Antibody Fv mutants against a DUF3037 domain-containing protein

A glutamine on a helix near the target's C-terminus marks this site, with two heavy-chain loops of the starting antibody resting against it. The target is a DUF3037 domain-containing protein from Bacteroidota. Every structure and every effect on binding described here comes from computation, not from experiment.

Target sequence: MPEKTLYEYAVVRLVPRVEREEFINVGVALYCRKNRFANVLFHIDETRAHLLCPDVDLEMIRKHLESFVKICVGDKDGGKLATLDLTERFRWLTANRSTVIQCSPVHPGLCNDPAVTLQLLFEKLVL

Starting Fv: VH: QVQLQESGPGLVKPSETLSLTCTVSGFSVSDYFLHWVRQAPGKGLEWLGVIRGDGNTKYNTPFTSRLTISVDTSKNQFSLKLSSVTAADTAVYYCARLEAMGLAHWGQGTLVTVSS VL: EIVLTQSPDFQSVTPKEKVTITCRASQSVSNFLHWYQQKPDQSPKLLIKHIFQSVSGIPSRFSGSGSGTDFTLTINSLEAEDAATYYCQQSLKMPYTFGQGTKLEIK

Modelled complex:
Amino acid sequence: MPEKTLYEYAVVRLVPRVEREEFINVGVALYCRKNRFANVLFHIDETRAHLLCPDVDLEMIRKHLESFVKICVGDKDGGKLATLDLTERFRWLTANRSTVIQCSPVHPGLCNDPAVTLQLLFEKLVL
Amino acid sequence: QVQLQESGPGLVKPSETLSLTCTVSGFSVSDYFLHWVRQAPGKGLEWLGVIRGDGNTKYNTPFTSRLTISVDTSKNQFSLKLSSVTAADTAVYYCARLEAMGLAHWGQGTLVTVSS
Amino acid sequence: EIVLTQSPDFQSVTPKEKVTITCRASQSVSNFLHWYQQKPDQSPKLLIKHIFQSVSGIPSRFSGSGSGTDFTLTINSLEAEDAATYYCQQSLKMPYTFGQGTKLEIK
């Protein structure tokens, strides 16, 4: 049988009021060292976000998530952090922080194709 | 090497069922989302539906009563059946594989003409 | 259903010039906006995924930008082989939808 490869993922969370520690899932970040893969999928359910925090600035949050994606994939417009090695970018993005965009703990798994795994996790955990 | 290939009759009579098969290689149908897209001559692309390897399907709204997409994991194939066809169903039919939410791999397409 | 509206429907273009094609979504599609090229009698080919991400085998003159509901495909220094129809497509919500297409022809 073909050998599966190790991946790591974290759930990306919107925490509108950091001090309350209430959140909704808005994305999944996934990393697979062997395949040299790192990417993030995101979507904000506006109804759930407004139920959690009526005053949330969704446009600002989308801009933060776009920056998160650019750093993760190493895009030239992702600034200094996007120039780091693949592993360093993923570790930086998933590190514990007290910000409006936070990540869950990192979870390992085995996959055949990390891009497919990212899609399946995103559908299960965010959509 | 990822490959998808459509096959089936190129001519179907009105009111009958259009039936196509997509044979894939380089991957297992059970591991991916597999899509059908069509294009009427001179027109744009129209998404028809999707199947997962576990058999779960979603269809575009106009087709929910006429369209069936199925998978045969033992043959590494998935198929499309569209019932009660009319001339409006004349199109090139494509199968495609989703990768990270983009349709990265497409078959070559097969023209199906609905005519008496 | 998320409607994607492209502009222009048709453009006659001169080689080596910069070409832009726009796609507007009826609601936010997050980063699930992709661009395809289709030459006559060929299958669509993925050009740009997730707004801006490059696809292997695609010339660097193709780039994408935008966010939320407004997106742009840019061809820097058009080549004759770029004469084709271009489609945007969203994959955030089913049914997946395509723009109506933008046909580029060479002057």

Numbering runs sequentially along each chain and follows no antibody scheme. At the start, the heavy chain covers target D113, V116, L120 and that glutamine, Q119. The light chain lies along the target strand from N39 to H43 and also reaches F122 and a patch formed by V69, K70, V73 and D75.

1. The edit is heavy-chain L98S in CDR-H3, where the leucine only grazes target Q119. Swap in serine and the Fv ends up a much stronger predicted binder, so this mutant becomes the current lead. The serine is just as marginal a contact, but nearby heavy-chain M101 gains a backbone hydrogen bond to target Q119 and settles against F122 and E123. The benefit is probably indirect, with a smaller residue letting the loop sit better on the helix.

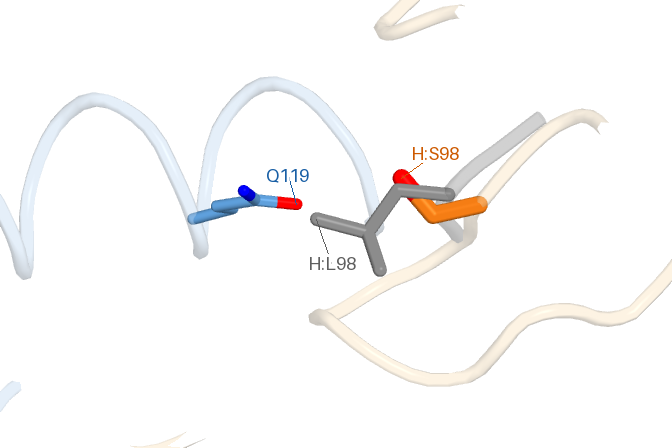
Heavy-chain L98S beside target Q119, with the old side chain in gray, the new one in orange and the target residue in blue. Throughout, dashed lines are the polar contacts of just the one model drawn; only those that persist from model to model count as bonds in the text.

2. Heavy-chain G53P changes a CDR-H2 glycine that has no consistent contact with the target. The edit is expected to raise affinity and is carried into the current lead. The proline merely brushes target V116, while its neighbour, heavy-chain R52, gains a salt bridge to target E123. Proline restricts the backbone far more than glycine does, so it may hold the loop in a shape that presents the arginine.

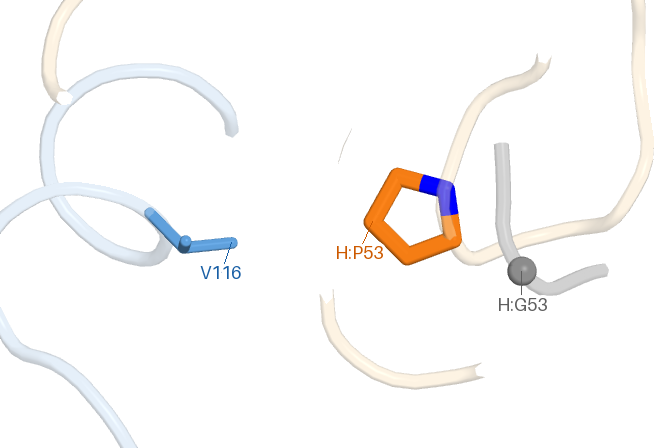
Heavy-chain G53P with target V116.

3. Light-chain Q53Y replaces a CDR-L2 glutamine that hydrogen bonds to target N39. Predicted affinity falls sharply relative to the current lead, which stays as it is. The tyrosine gives up that bond for a glancing contact with target D75, and the backbone bond from heavy-chain M101 to target Q119 also disappears. A bulky ring seems a poor substitute for the amide pairing and may shift the whole Fv.

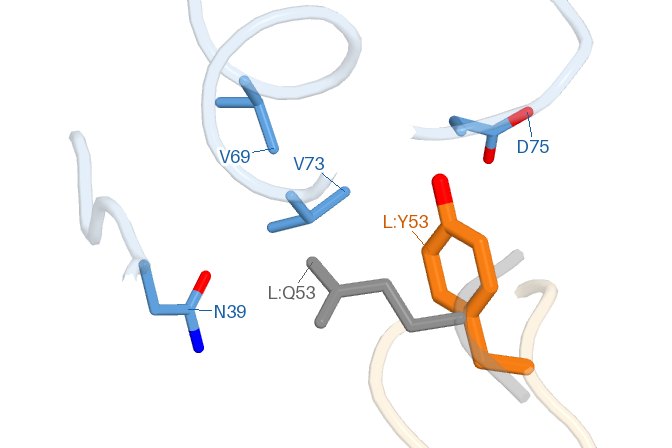
Light-chain Q53Y with target N39, V69, V73 and D75.

4. Heavy-chain R52F exchanges the arginine that pairs with target E123. With phenylalanine there, the Fv comes out a weaker binder in the model, and the arginine is kept. The ring finds no lasting partner, and heavy-chain F33 loses its own contact with target E123. This acidic spot on the helix appears to prefer a positive charge to a hydrophobic ring at this position.

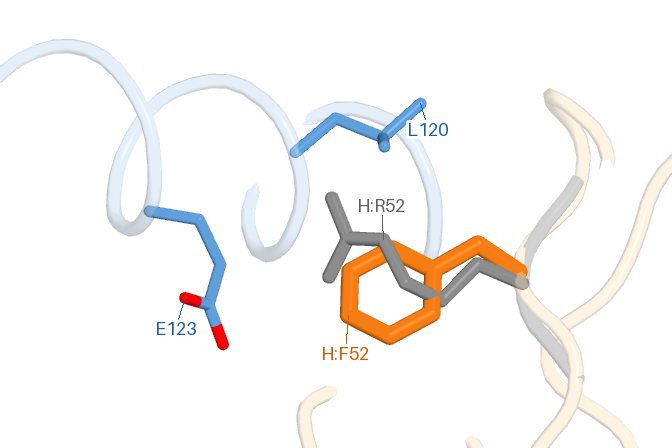
Heavy-chain R52F with target L120 and E123.

5. Light-chain F32Y adds a hydroxyl to the CDR-L1 ring that rests on target L41 and F122. This is expected to lower affinity greatly, and the edit is dropped. The tyrosine keeps both contacts and even hydrogen bonds to the backbone of target F42. However, light-chain S30 loses its packing against target F42 and its bond to H43, and light-chain N31 loses a bond to the target V40 backbone. Accommodating the hydroxyl likely pushes the rest of the loop off the strand.

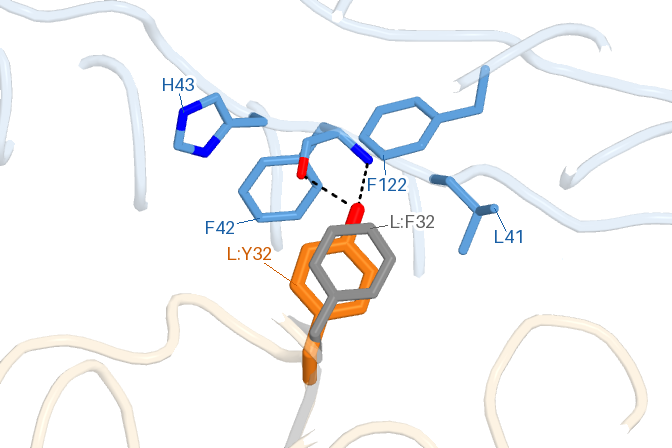
Light-chain F32Y with target L41, F42, H43 and F122.

6. Light-chain Y96H alters a CDR-L3 tyrosine that only skims target Q119. The mutant's computed affinity roughly matches that of the current lead, which retains its tyrosine. Histidine makes no regular contact, and the bond from light-chain N31 to the target V40 backbone is lost. Apparently neither that bond nor the tyrosine contributes much in this background.

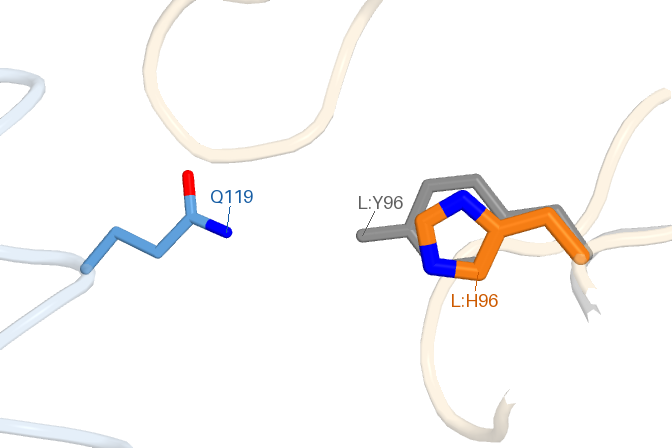
Light-chain Y96H with target Q119.

7. Heavy-chain M101G removes a CDR-H3 side chain lying against target Q119 and F122, at a residue whose backbone hydrogen bonds to Q119. Put in glycine and the Fv is predicted to bind more strongly, making this mutant the current lead. The backbone bond survives, light-chain Y96 now hydrogen bonds to target Q119, and light-chain N31 gains a bond to the target F42 backbone. The methionine's bulk may have been keeping these polar partners apart.

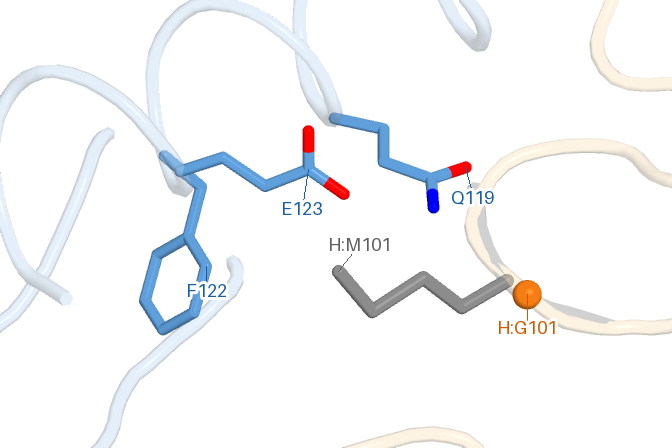
Heavy-chain M101G with target Q119, F122 and E123.

8. Heavy-chain Y32N replaces a CDR-H1 tyrosine that hydrogen bonds to target D113 and leans on both D113 and V116. The edit is expected to reduce affinity and is not kept. Asparagine scarcely reaches target V116. Heavy-chain R97 picks up a salt bridge to target D113 and heavy-chain E99 contacts target A115, but these seem not to make up for a ring that supplies packing and a hydrogen bond together.

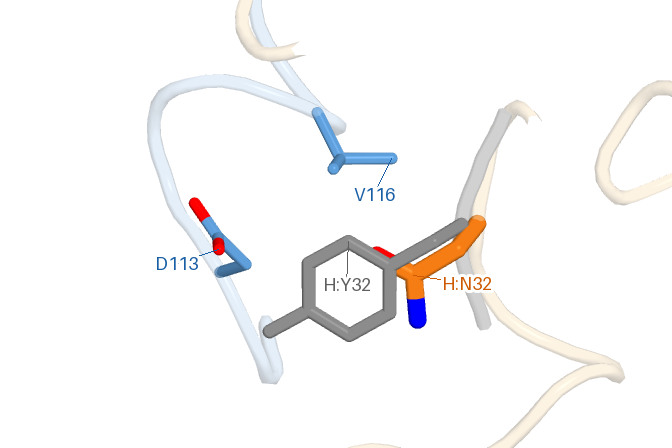
Heavy-chain Y32N with target D113 and V116.

9. Heavy-chain F33T changes the next residue, a phenylalanine spread across target V116, Q119, L120 and E123. Modelled affinity drops far below that of the current lead, so the phenylalanine stays. Threonine holds no contact with the target, and the bonds from light-chain Y96 to target Q119 and from light-chain N31 to the target F42 backbone are lost. It is probably too short to reach this face of the helix.

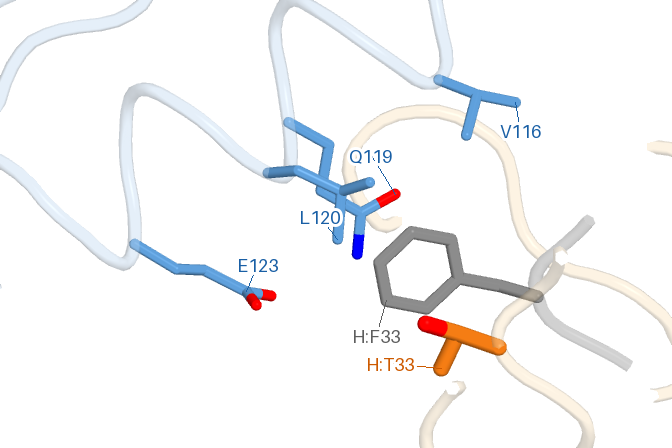
Heavy-chain F33T with target V116, Q119, L120 and E123.

10. Heavy-chain R33 takes the place of that same helix-covering ring in the edit F33R. Swap in arginine and the predicted result is a much weaker binder, which is set aside. The arginine lies against target Q119 and forms a salt bridge with E123, but heavy-chain R52 loses its own bridge to that glutamate. The mutant seems simply to trade one ion pair for another while giving up hydrophobic contact with target V116 and L120.

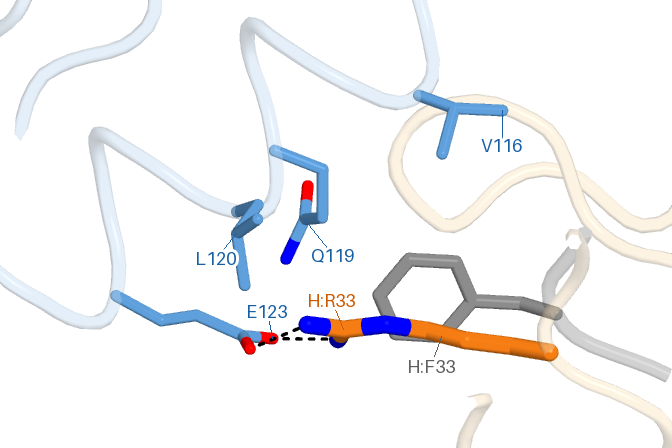
Heavy-chain F33R with target V116, Q119, L120 and E123.

11. Light-chain L92V shortens a CDR-L3 leucine that sits against target H43. The edit is expected to lower affinity, and the leucine remains. Valine still touches target H43, so the contacts do not explain the loss.

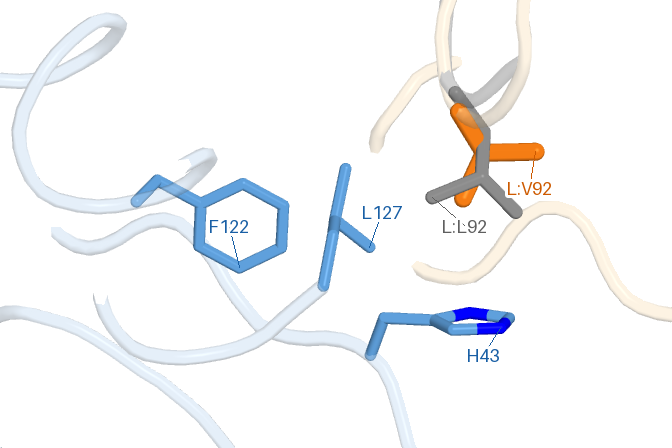
Light-chain L92V with target H43, F122 and L127.

12. Light-chain F52V replaces the CDR-L2 ring covering target V69, K70, V73 and D75. Predicted affinity decreases steeply relative to the current lead, and the edit is discarded. Valine does not engage the patch, and light-chain S30 and N31 lose their hydrogen bonds to the backbone of the target strand. A broad ring suits the two valines and the lysine's aliphatic stem, and it probably helps anchor the light chain.

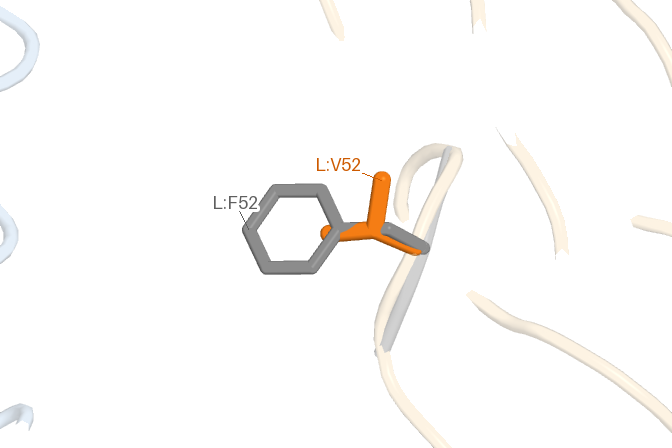
Light-chain F52V, with the old binder laid onto the new pose and no target residue near enough to be drawn.

13. Light-chain N31V removes a CDR-L1 amide from a residue that hydrogen bonds to the backbone of target V40 and F42 and also rests on F42. With valine swapped in, the Fv is predicted to bind much like the current lead, which keeps the asparagine. Valine nestles against target L41 and F42, and light-chain H50 gains contact with target L41. The added packing plausibly offsets the lost hydrogen bonds.

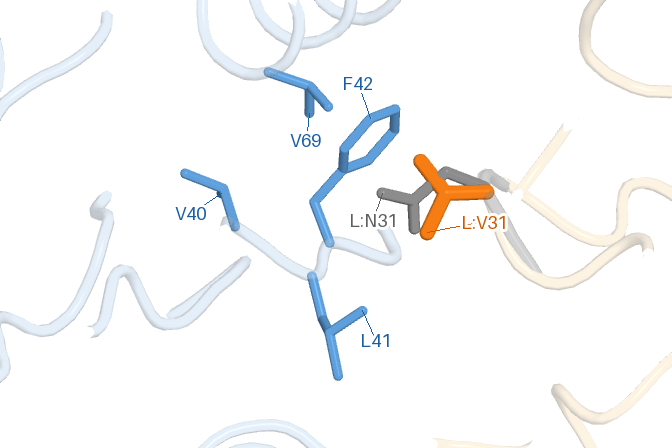
Light-chain N31V with target V40, L41, F42 and V69.

14. Heavy-chain F33H puts a smaller, more polar ring where phenylalanine meets target V116, Q119, L120 and E123. It is expected to weaken binding and is not carried forward. Histidine retains only the contacts with target Q119 and L120, while heavy-chain A100 gains a backbone bond to target Q119. Partial coverage of the helix may explain why the penalty is milder than for threonine or arginine.

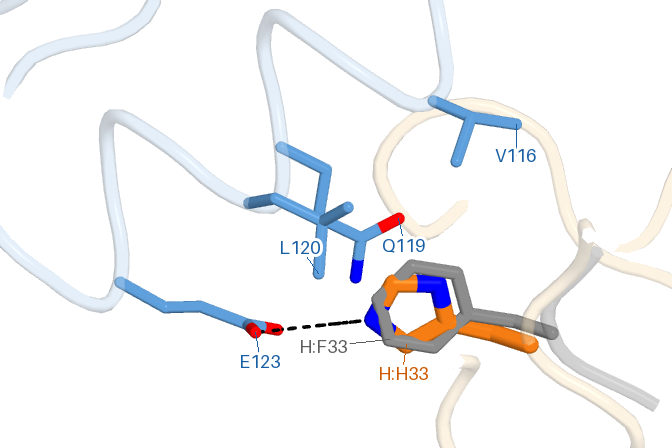
Heavy-chain F33H with target V116, Q119, L120 and E123.

The best design of the series is mutant 7, which carries heavy-chain G53P, L98S and M101G. It is predicted to bind far better than the starting Fv, and its interface is modelled with confidence.

Final Fv: VH: QVQLQESGPGLVKPSETLSLTCTVSGFSVSDYFLHWVRQAPGKGLEWLGVIRPDGNTKYNTPFTSRLTISVDTSKNQFSLKLSSVTAADTAVYYCARSEAGGLAHWGQGTLVTVSS VL: EIVLTQSPDFQSVTPKEKVTITCRASQSVSNFLHWYQQKPDQSPKLLIKHIFQSVSGIPSRFSGSGSGTDFTLTINSLEAEDAATYYCQQSLKMPYTFGQGTKLEIK

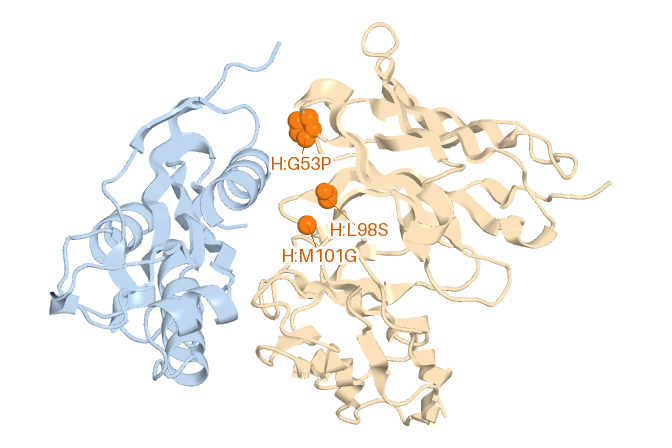
The whole final complex, with the target in pale blue, the binder in pale orange and the side chains that differ from the start as orange spheres.

The predictions favor a binder that brings aromatic rings to this target's hydrophobic patches. These are heavy-chain F33 across target V116, Q119, L120 and E123, light-chain F32 on target L41 and F122, and light-chain F52 on the target patch from V69 to D75. Heavy-chain Y32 on target D113 and V116 and light-chain L92 on target H43 support them. The favored polar partners are heavy-chain R52 for target E123 and light-chain Q53 for target N39.

Around these, the models prefer proline at heavy-chain 53 and small residues at heavy-chain 98 and 101, probably because they let neighbouring groups reach target Q119 and E123. Light-chain 31 accepts asparagine or valine. Light-chain 96 tolerates histidine, though that comparison precedes the tyrosine's bond to target Q119. The predictions argue against shrinking the packing side chains, adding a hydroxyl to light-chain F32, replacing either polar partner with a ring, or giving up heavy-chain F33 for a second arginine at target E123.